# Mutating a minibinder against SsgA

The target, sporulation and cell division protein SsgA: MHEVIAHGVPAALVALGAPEVEACLEYRVDDPYAVSMAFGAGCALGGSSVAWVFARKLLVDGVTTSAGLGDVRVRPYDPEQTVIEFWVDGACAVLLLRTEDIRAFLSATYRAVPLGSEWRRISWDEVLARLTEGQH

The starting design, an 81-residue minibinder: MKKETKELVEETKKEIEFVGLTKKEKKAADKLVDKLAKDESKEVKAKGSGDDYLYEFLKDLLKYLIKKLKKYVKRRKRRNN

The two are predicted to dock like this:
């Protein structure tokens, strides 16, 4: 099953004077632990872009409390907005999204793969075989 | 290795103590847990970013490993009876 869920949402790029850009949130059932986000020109179908791939759980937690320890960090900003930070080589892109838009996206992903059920989508025997071969 | 990942590894090793492995098998299982925690981090970083993505995947992988070890011990006991 190769179902893809994609939502275009508005985002404000705070670190650079807060221009509003379009962001694309994407979830693929064959990569069930992750979501991806692209913004600006990267949202367009056929556009050249680099998507950020990070844990779905990070969005789930981040809309209510600060979440993330690495390159992607998510936290509530106010009752209606959520901050997502992307860290690259010491620089940070800071985006504000509507929490309602994130929750709507997550709700759509839950209908495809409920939270906590991601493991059912993985062939764990194949994963273990790959990781125990000693070469990648 | 992140603090949370290290704690997960140690918790997994403690749980393996109750699986019924021999001392030699337990040592090998602990080494495998360490290898999986290291190798999974490299694989996920090659595909993208997000430390929490690695953690949730690793957690479910280690749960599956414990399940496999329990099955192995159960089969060994049947064969030896």
């Amino acid at each position: 099953m190769h179902e893809v869920i994609a939502h275009g949402v508005p985002a404000a790029l705070v670190a650079l004077g807060a221009p509003e850009v379009e962001a694309c949130l994407e979830y693929r059932v064959d990569d069930p632990y992750a979501v991806s986000m692209a913004f600006g020109a990267g949202c367009a179908l056929g556009g050249s872009s680099v998507a950020w791939v990070f844990a779905r759980k990070l969005l789930v937690d981040g809309v209510t409390t600060s979440a993330g320890l690495g390159d992607v960090r998510v936290r509530p900003y106010d009752p209606e907005q959520t901050v997502i930070e992307f860290w690259v080589d010491g620089a940070c892109a800071v985006l504000l999204l509507r929490t309602e838009d994130i929750r709507a996206f997550l709700s759509a992903t839950y209908r495809a793969v409920p939270l906590g059920s991601e493991w059912r989508r993985i062939s764990w025997d194949e994963v273990l075989a790959r990781l125990t071969e000693g070469q990648h | 290795m992140k603090k949370e990942t290290k704690e997960l590894v140690e918790e997994t090793k403690k749980e393996i103590e109750f699986v019924g492995l021999t001392k030699k098998e337990k040592k090998a299982a602990d080494k495998l847990v360490d290898k999986l925690a290291k190798d999974e981090s490299k694989e996920v970083k090659a595909k993208g970013s997000g430390d929490d993505y690695l953690y949730e995947f690793l957690k479910d992988l280690l749960k599956y490993l414990i399940k496999k070890l329990k099955k192995y011990v159960k089969r060994r006991k049947r064969r030896n009876n």

The site on SsgA includes a hydrophobic helical face (Trp124, Val127, Leu128, Leu131) flanked by Asp125 and Arg130. Nearby lie target loops bearing Asp31, Tyr33 and Leu69, and a strand running from Val53 to Ala55. The binder meets the site with its second and third helices and the loop between them.

Every structure and binding effect described here is computed, not measured.

## 1. Lys35 to Asp

The starting design is the current lead. Its Lys35, in helix 2, hydrogen-bonds to the backbone of target Leu131. Is the Asp variant a stronger binder?

Result: No, it is predicted to be weaker, and no reliable pose emerges. Asp probably cannot replace lysine as a hydrogen-bond donor.

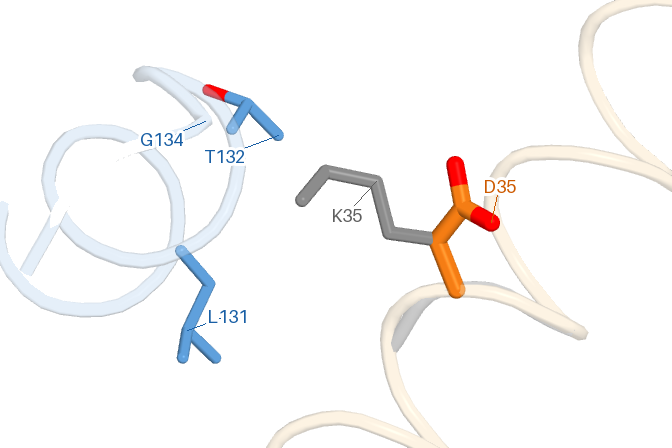
Lys35 (gray) to Asp (orange), overlaid on the lead's pose, with target Leu131 and Thr132 (blue). Dashes in these pictures mark polar contacts in a single prediction; only those that persist from model to model count as bonds in the text.

## 2. Ser49 to Leu, Asp51 to Ile, Leu61 to Ile

Binder loop residue Ser49 hydrogen-bonds to the backbone of target Val53. In helix 3, Asp51 grazes target Gly70, and Leu61 rests against target Trp124, Val127 and Leu128. True or false: this variant binds less tightly than the current lead?

Result: True, in the prediction. Its placement is uncertain, and no one mutation can be blamed from this variant alone.

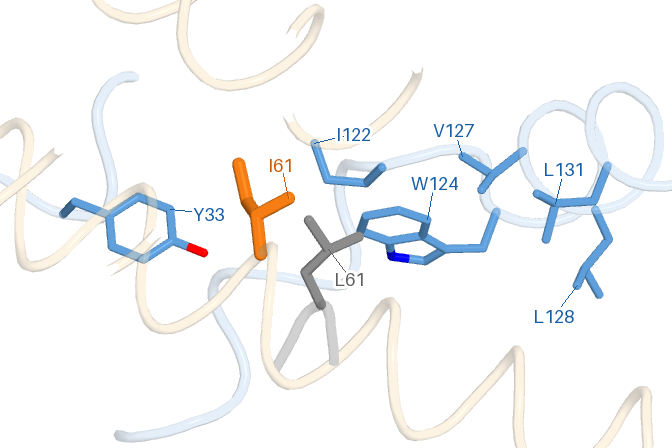
Leu61 to Ile, with target Trp124, Val127 and Leu128.

## 3. Ser49 to Glu, Asp52 to Leu, Asp60 to Tyr

Binder Ser49 bonds to the target strand, while Asp52 brushes target Ala55, Leu58, Gly68 and Leu69. Binder Asp60, in helix 3, hydrogen-bonds to target Tyr33 and lies against Trp119 and Trp124. Do these mutations weaken the interaction?

Result: Yes, the modelled interaction weakens. Without a dependable pose, the cause stays open.

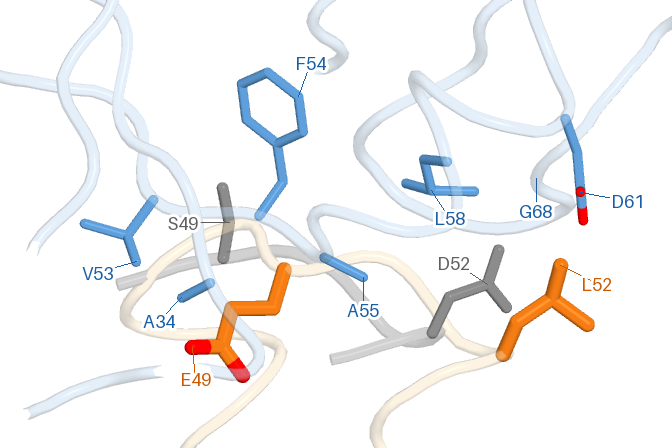
Ser49 to Glu and Asp52 to Leu, with target Val53, Ala55 and Leu58.

## 4. Asp60 to Glu

Binder Asp60 bonds to target Tyr33, close to the like charge of target Glu118. What is Glu likely to do to binding?

Result: Diminish it, the prediction suggests, leaving the pose unresolved. The charge is the same, so the extra length may fit poorly among the target's aromatic rings.

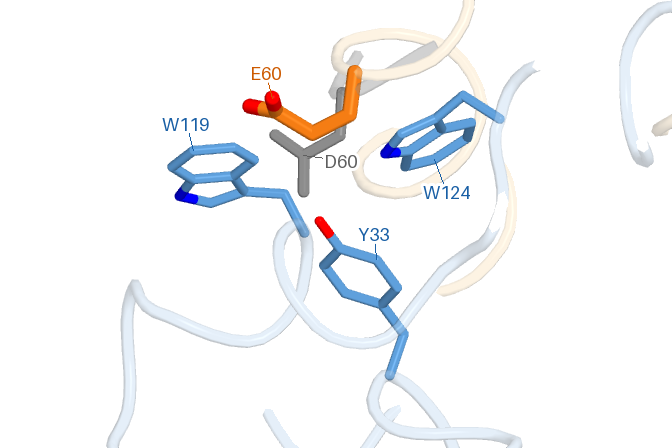
Asp60 to Glu, with target Tyr33, Trp119 and Trp124.

## 5. Lys35 to Ala, Asp39 to Gln, Leu61 to Tyr

Binder Lys35 bonds to target Leu131, which binder Asp39 only skims; binder Leu61 sits on the hydrophobic face. How do these mutations alter recognition?

Result: Predicted recognition worsens, with no trustworthy arrangement. Ala lacks a donor and Tyr may be too bulky, but their effects cannot be separated.

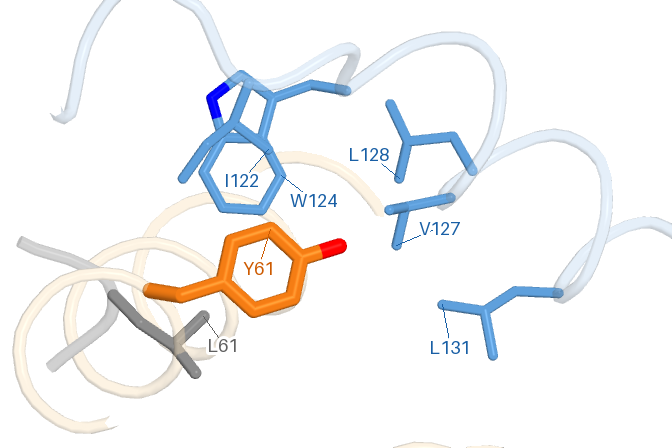
Leu61 to Tyr, with target Trp124, Val127 and Leu128.

## 6. Leu61 to Ile

Binder Leu61 contacts target Trp124, Val127 and Leu128. Does Ile alone help or hurt?

Result: It hurts predicted binding, and the pose is uncertain. Ile is similarly hydrophobic but branches nearer the backbone, so shape probably matters, consistent with variants 2 and 5.

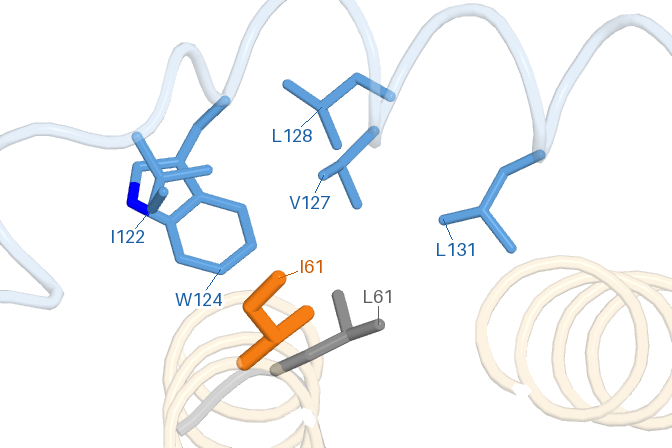
Leu61 to Ile, with target Trp124, Val127 and Leu128.

## 7. Lys35 to Phe, Asp39 to Ala, Tyr53 to Asp

Binder Lys35 and Asp39 lie by target Leu131. Binder Tyr53, in helix 3, hydrogen-bonds to target Asp31 and covers Tyr33, Ala34 and Ala55. Is this variant stronger than the current lead?

Result: No, it is computed to be weaker and cannot be placed reliably. Repulsion between the new Asp and target Asp31 is one possible contributor.

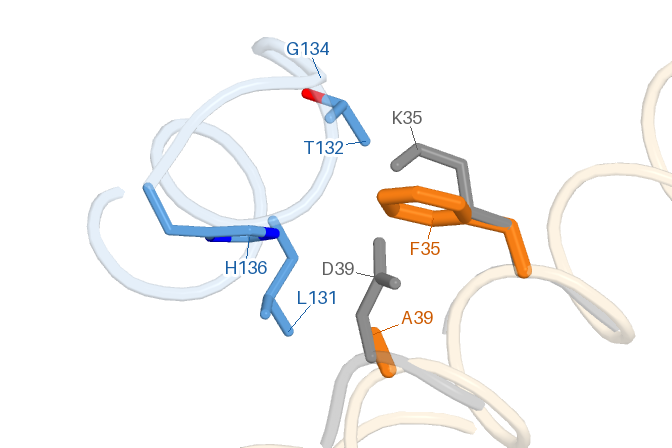
Lys35 to Phe and Asp39 to Ala, overlaid on the lead's pose, with target Leu131 and Thr132.

## 8. Tyr64 to Leu

Binder Tyr64, in helix 3, lies across target Trp124, Asp125 and Leu128, hydrogen-bonding to Asp125. True or false: the Leu variant binds less tightly?

Result: True, as modelled, and no clear pose remains. Leu has neither ring nor hydroxyl, and either loss could matter.

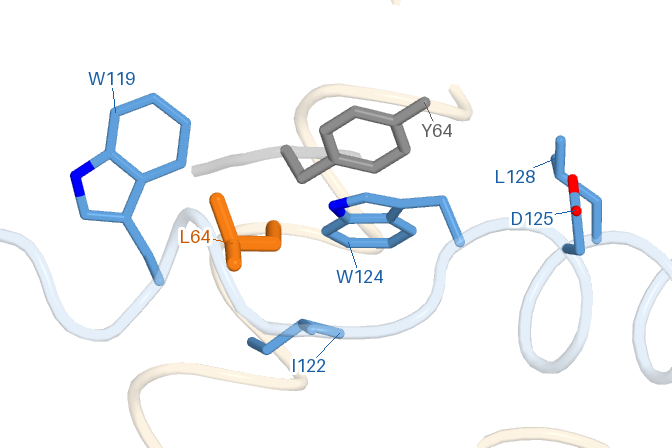
Tyr64 to Leu, with target Trp124, Asp125 and Leu128.

## 9. Gly50 to Ser

Binder Gly50, in the loop, scarcely reaches target Val53. Does Ser weaken the interaction?

Result: No, the predicted interaction tightens greatly, and this becomes the current lead. Ser50 rests on target Phe54. Binder Asp52 now packs against target Gly68 and Leu69 and bonds to the latter's backbone, although binder Lys35 loses its hydrogen bond and Ser49 its backbone pairing. Being less flexible than Gly, Ser may steady the entry to helix 3.

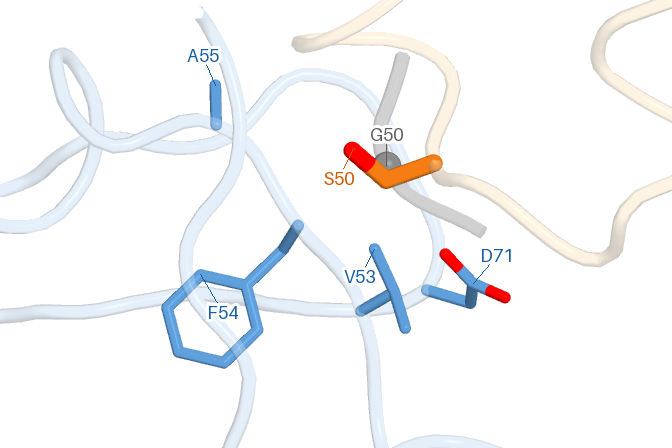
Gly50 to Ser, with target Val53 and Phe54.

## 10. Ser49 to Tyr

Binder Ser49 now only brushes target Val53. What is Tyr likely to do to binding?

Result: It is predicted to enhance binding greatly, and it is carried forward. Tyr49 lies on target Val53 and hydrogen-bonds to Asp31. Its ring apparently supplies both nonpolar surface and the reach to place a hydroxyl by the acid.

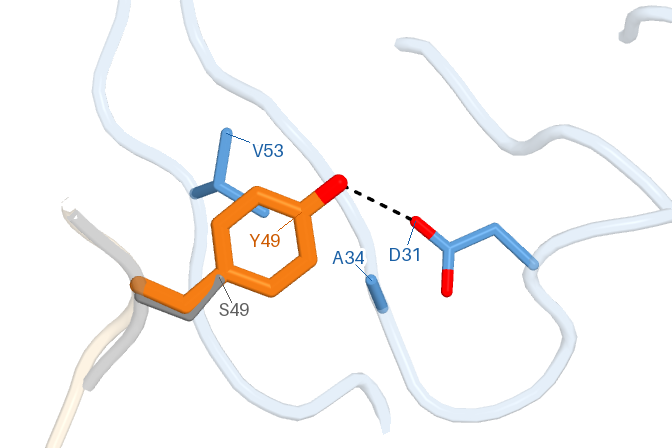
Ser49 to Tyr, with target Asp31, Ala34 and Val53.

## 11. Lys2 to Thr

Lys2, near the binder's N-terminus, lightly touches target Leu69 and Gly70. How does Thr alter recognition?

Result: Predicted recognition is about the same, so the lead keeps Lys. Thr2 meets target Leu69, and binder Asp51 gains hydrogen bonding to target Asp71, yet these contacts bring no evident benefit.

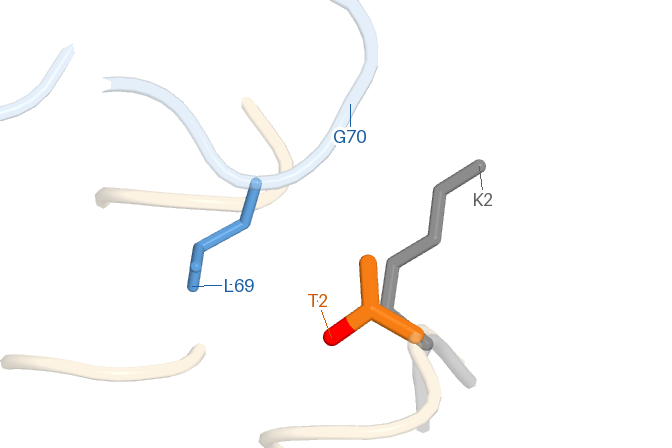
Lys2 to Thr, with target Leu69 and Gly70.

## 12. Tyr53 to Ser

Binder Tyr53 bonds to target Asp31 and leans on Tyr33 and Ala34. Does Ser help or hurt?

Result: It severely hurts predicted binding, leaving no credible pose. Ser keeps a hydroxyl but, like Asp in variant 7, lacks the ring, suggesting that reach and packing matter here.

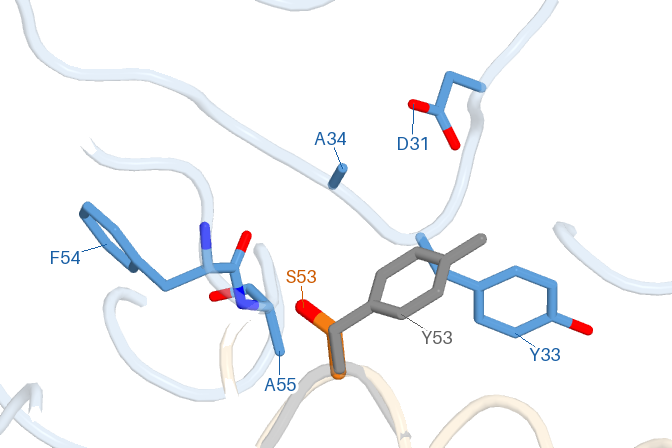
Tyr53 to Ser, overlaid on the lead's pose, with target Asp31, Tyr33 and Ala34.

## 13. Lys2 to Thr, Asp39 to Asn, Asp51 to Glu

Binder Lys2 and Asp51 skim the target's Leu69 loop, while binder Asp39 now packs against target Leu131. Is this variant stronger than the current lead?

Result: Yes, it is predicted to be stronger, and all three mutations are kept. Thr2 contacts target Leu69, while Glu51 stays peripheral. Asn39 adds a hydrogen bond to the backbone of target Leu131, and binder Lys35 one to that of target Thr132. Since Thr2 alone changed little, the amide donor of Asn39 is a plausible contributor, though no variant isolates it.

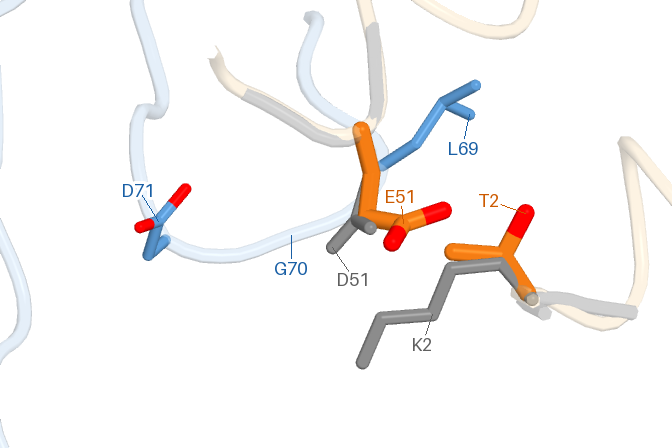
Asp51 to Glu and Lys2 to Thr, with target Leu69, Gly70 and Asp71.

## 14. Asn39 to Asp, Glu43 to Asn, Tyr55 to Glu

In binder helix 2, Asn39 bonds to target Leu131, and Glu43 forms a salt bridge with target Arg130. Binder Tyr55, in helix 3, covers target Leu69. True or false: this variant binds less tightly?

Result: True, far less tightly in the prediction. All three interactions fade, as do the contacts of binder Thr2 and Glu4 with target Leu69 and the bond from binder Lys35. Binder Asp52 gains packing and a hydrogen bond at target Ala55, but losses at two separate patches probably outweigh this.

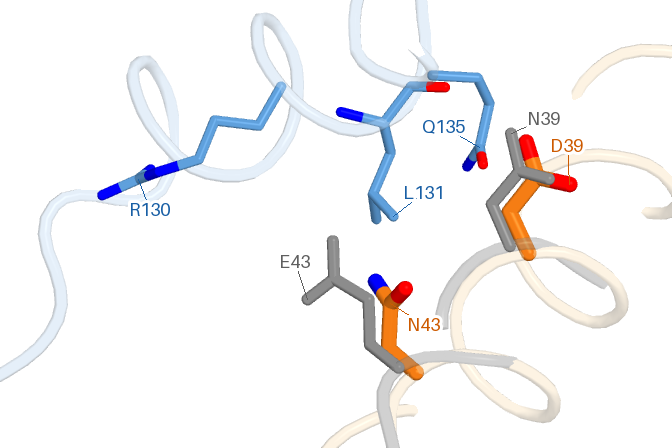
Glu43 to Asn and Asn39 to Asp, with target Arg130 and Leu131.

## 15. Thr2 to Arg, Lys35 to His, Phe57 to Arg

Binder Thr2 touches target Leu69, and Lys35 bonds to target Thr132. Binder Phe57, in helix 3, nestles among target Tyr33, Trp124 and Val127. Do these mutations weaken the interaction?

Result: Yes, the modelled interaction weakens sharply. Arg2 bonds to the backbone of target Leu69, but His35 loses target Thr132, and binder Glu43 stops packing against target Arg130. Arg57 trades hydrophobic contact for a positive charge near that same arginine, a likely but unproven cause.

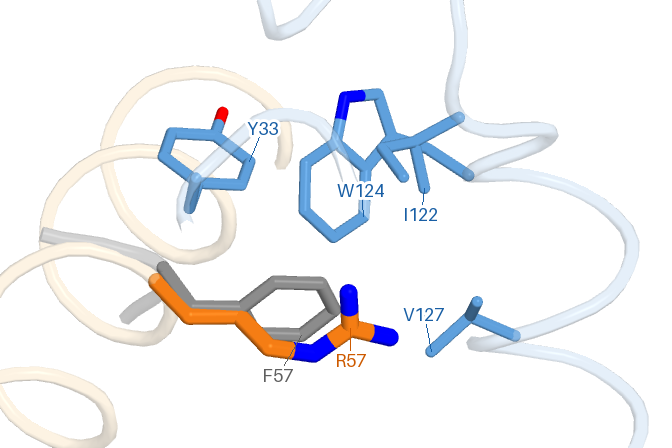
Phe57 to Arg, with target Tyr33, Trp124 and Val127.

## 16. Glu43 to Gln

Binder Glu43 pairs with target Arg130 and touches Leu131. What is Gln likely to do to binding?

Result: Essentially nothing, by the prediction, so the lead keeps Glu. Gln43 hydrogen-bonds to target Arg130 while binder Glu40 takes over the salt bridge, which probably compensates.

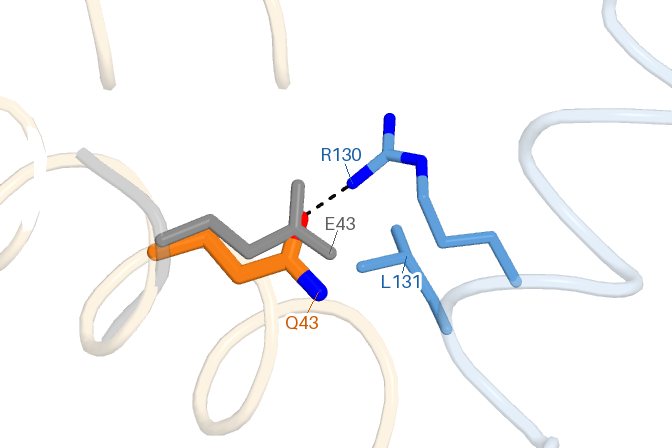
Glu43 to Gln, with target Arg130 and Leu131.

## What SsgA wants from a binder

The best design is variant 13, predicted to bind far better than the start. It carries Lys2 to Thr, Asp39 to Asn, Ser49 to Tyr, Gly50 to Ser and Asp51 to Glu.

Its sequence: MTKETKELVEETKKEIEFVGLTKKEKKAADKLVDKLAKNESKEVKAKGYSEDYLYEFLKDLLKYLIKKLKKYVKRRKRRNN

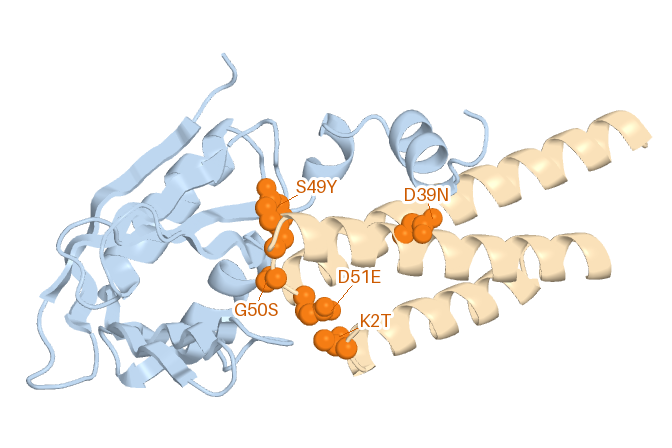
The final complex, with the target pale blue, the binder pale orange and the mutated side chains as orange spheres.

The predictions favor a third binder helix presenting Phe57, Leu61 and Tyr64 to the target's hydrophobic face, with the short acid Asp60 beside target Tyr33. Binder Tyr49 and Tyr53 combine ring packing with hydrogen bonds to target Asp31, and Ser is much preferred to Gly at binder position 50.

At the edges, the favored design has hydrogen-bond donors at binder positions 35 and 39, a polar or acidic partner for target Arg130, and packing around target Leu69, though this evidence comes largely from combined mutations.

The predictions argue against shrinking binder Tyr53 or Tyr64, lengthening Asp60, reshaping Leu61 or putting Asp at position 35, and, less certainly, against a positive charge in place of Phe57.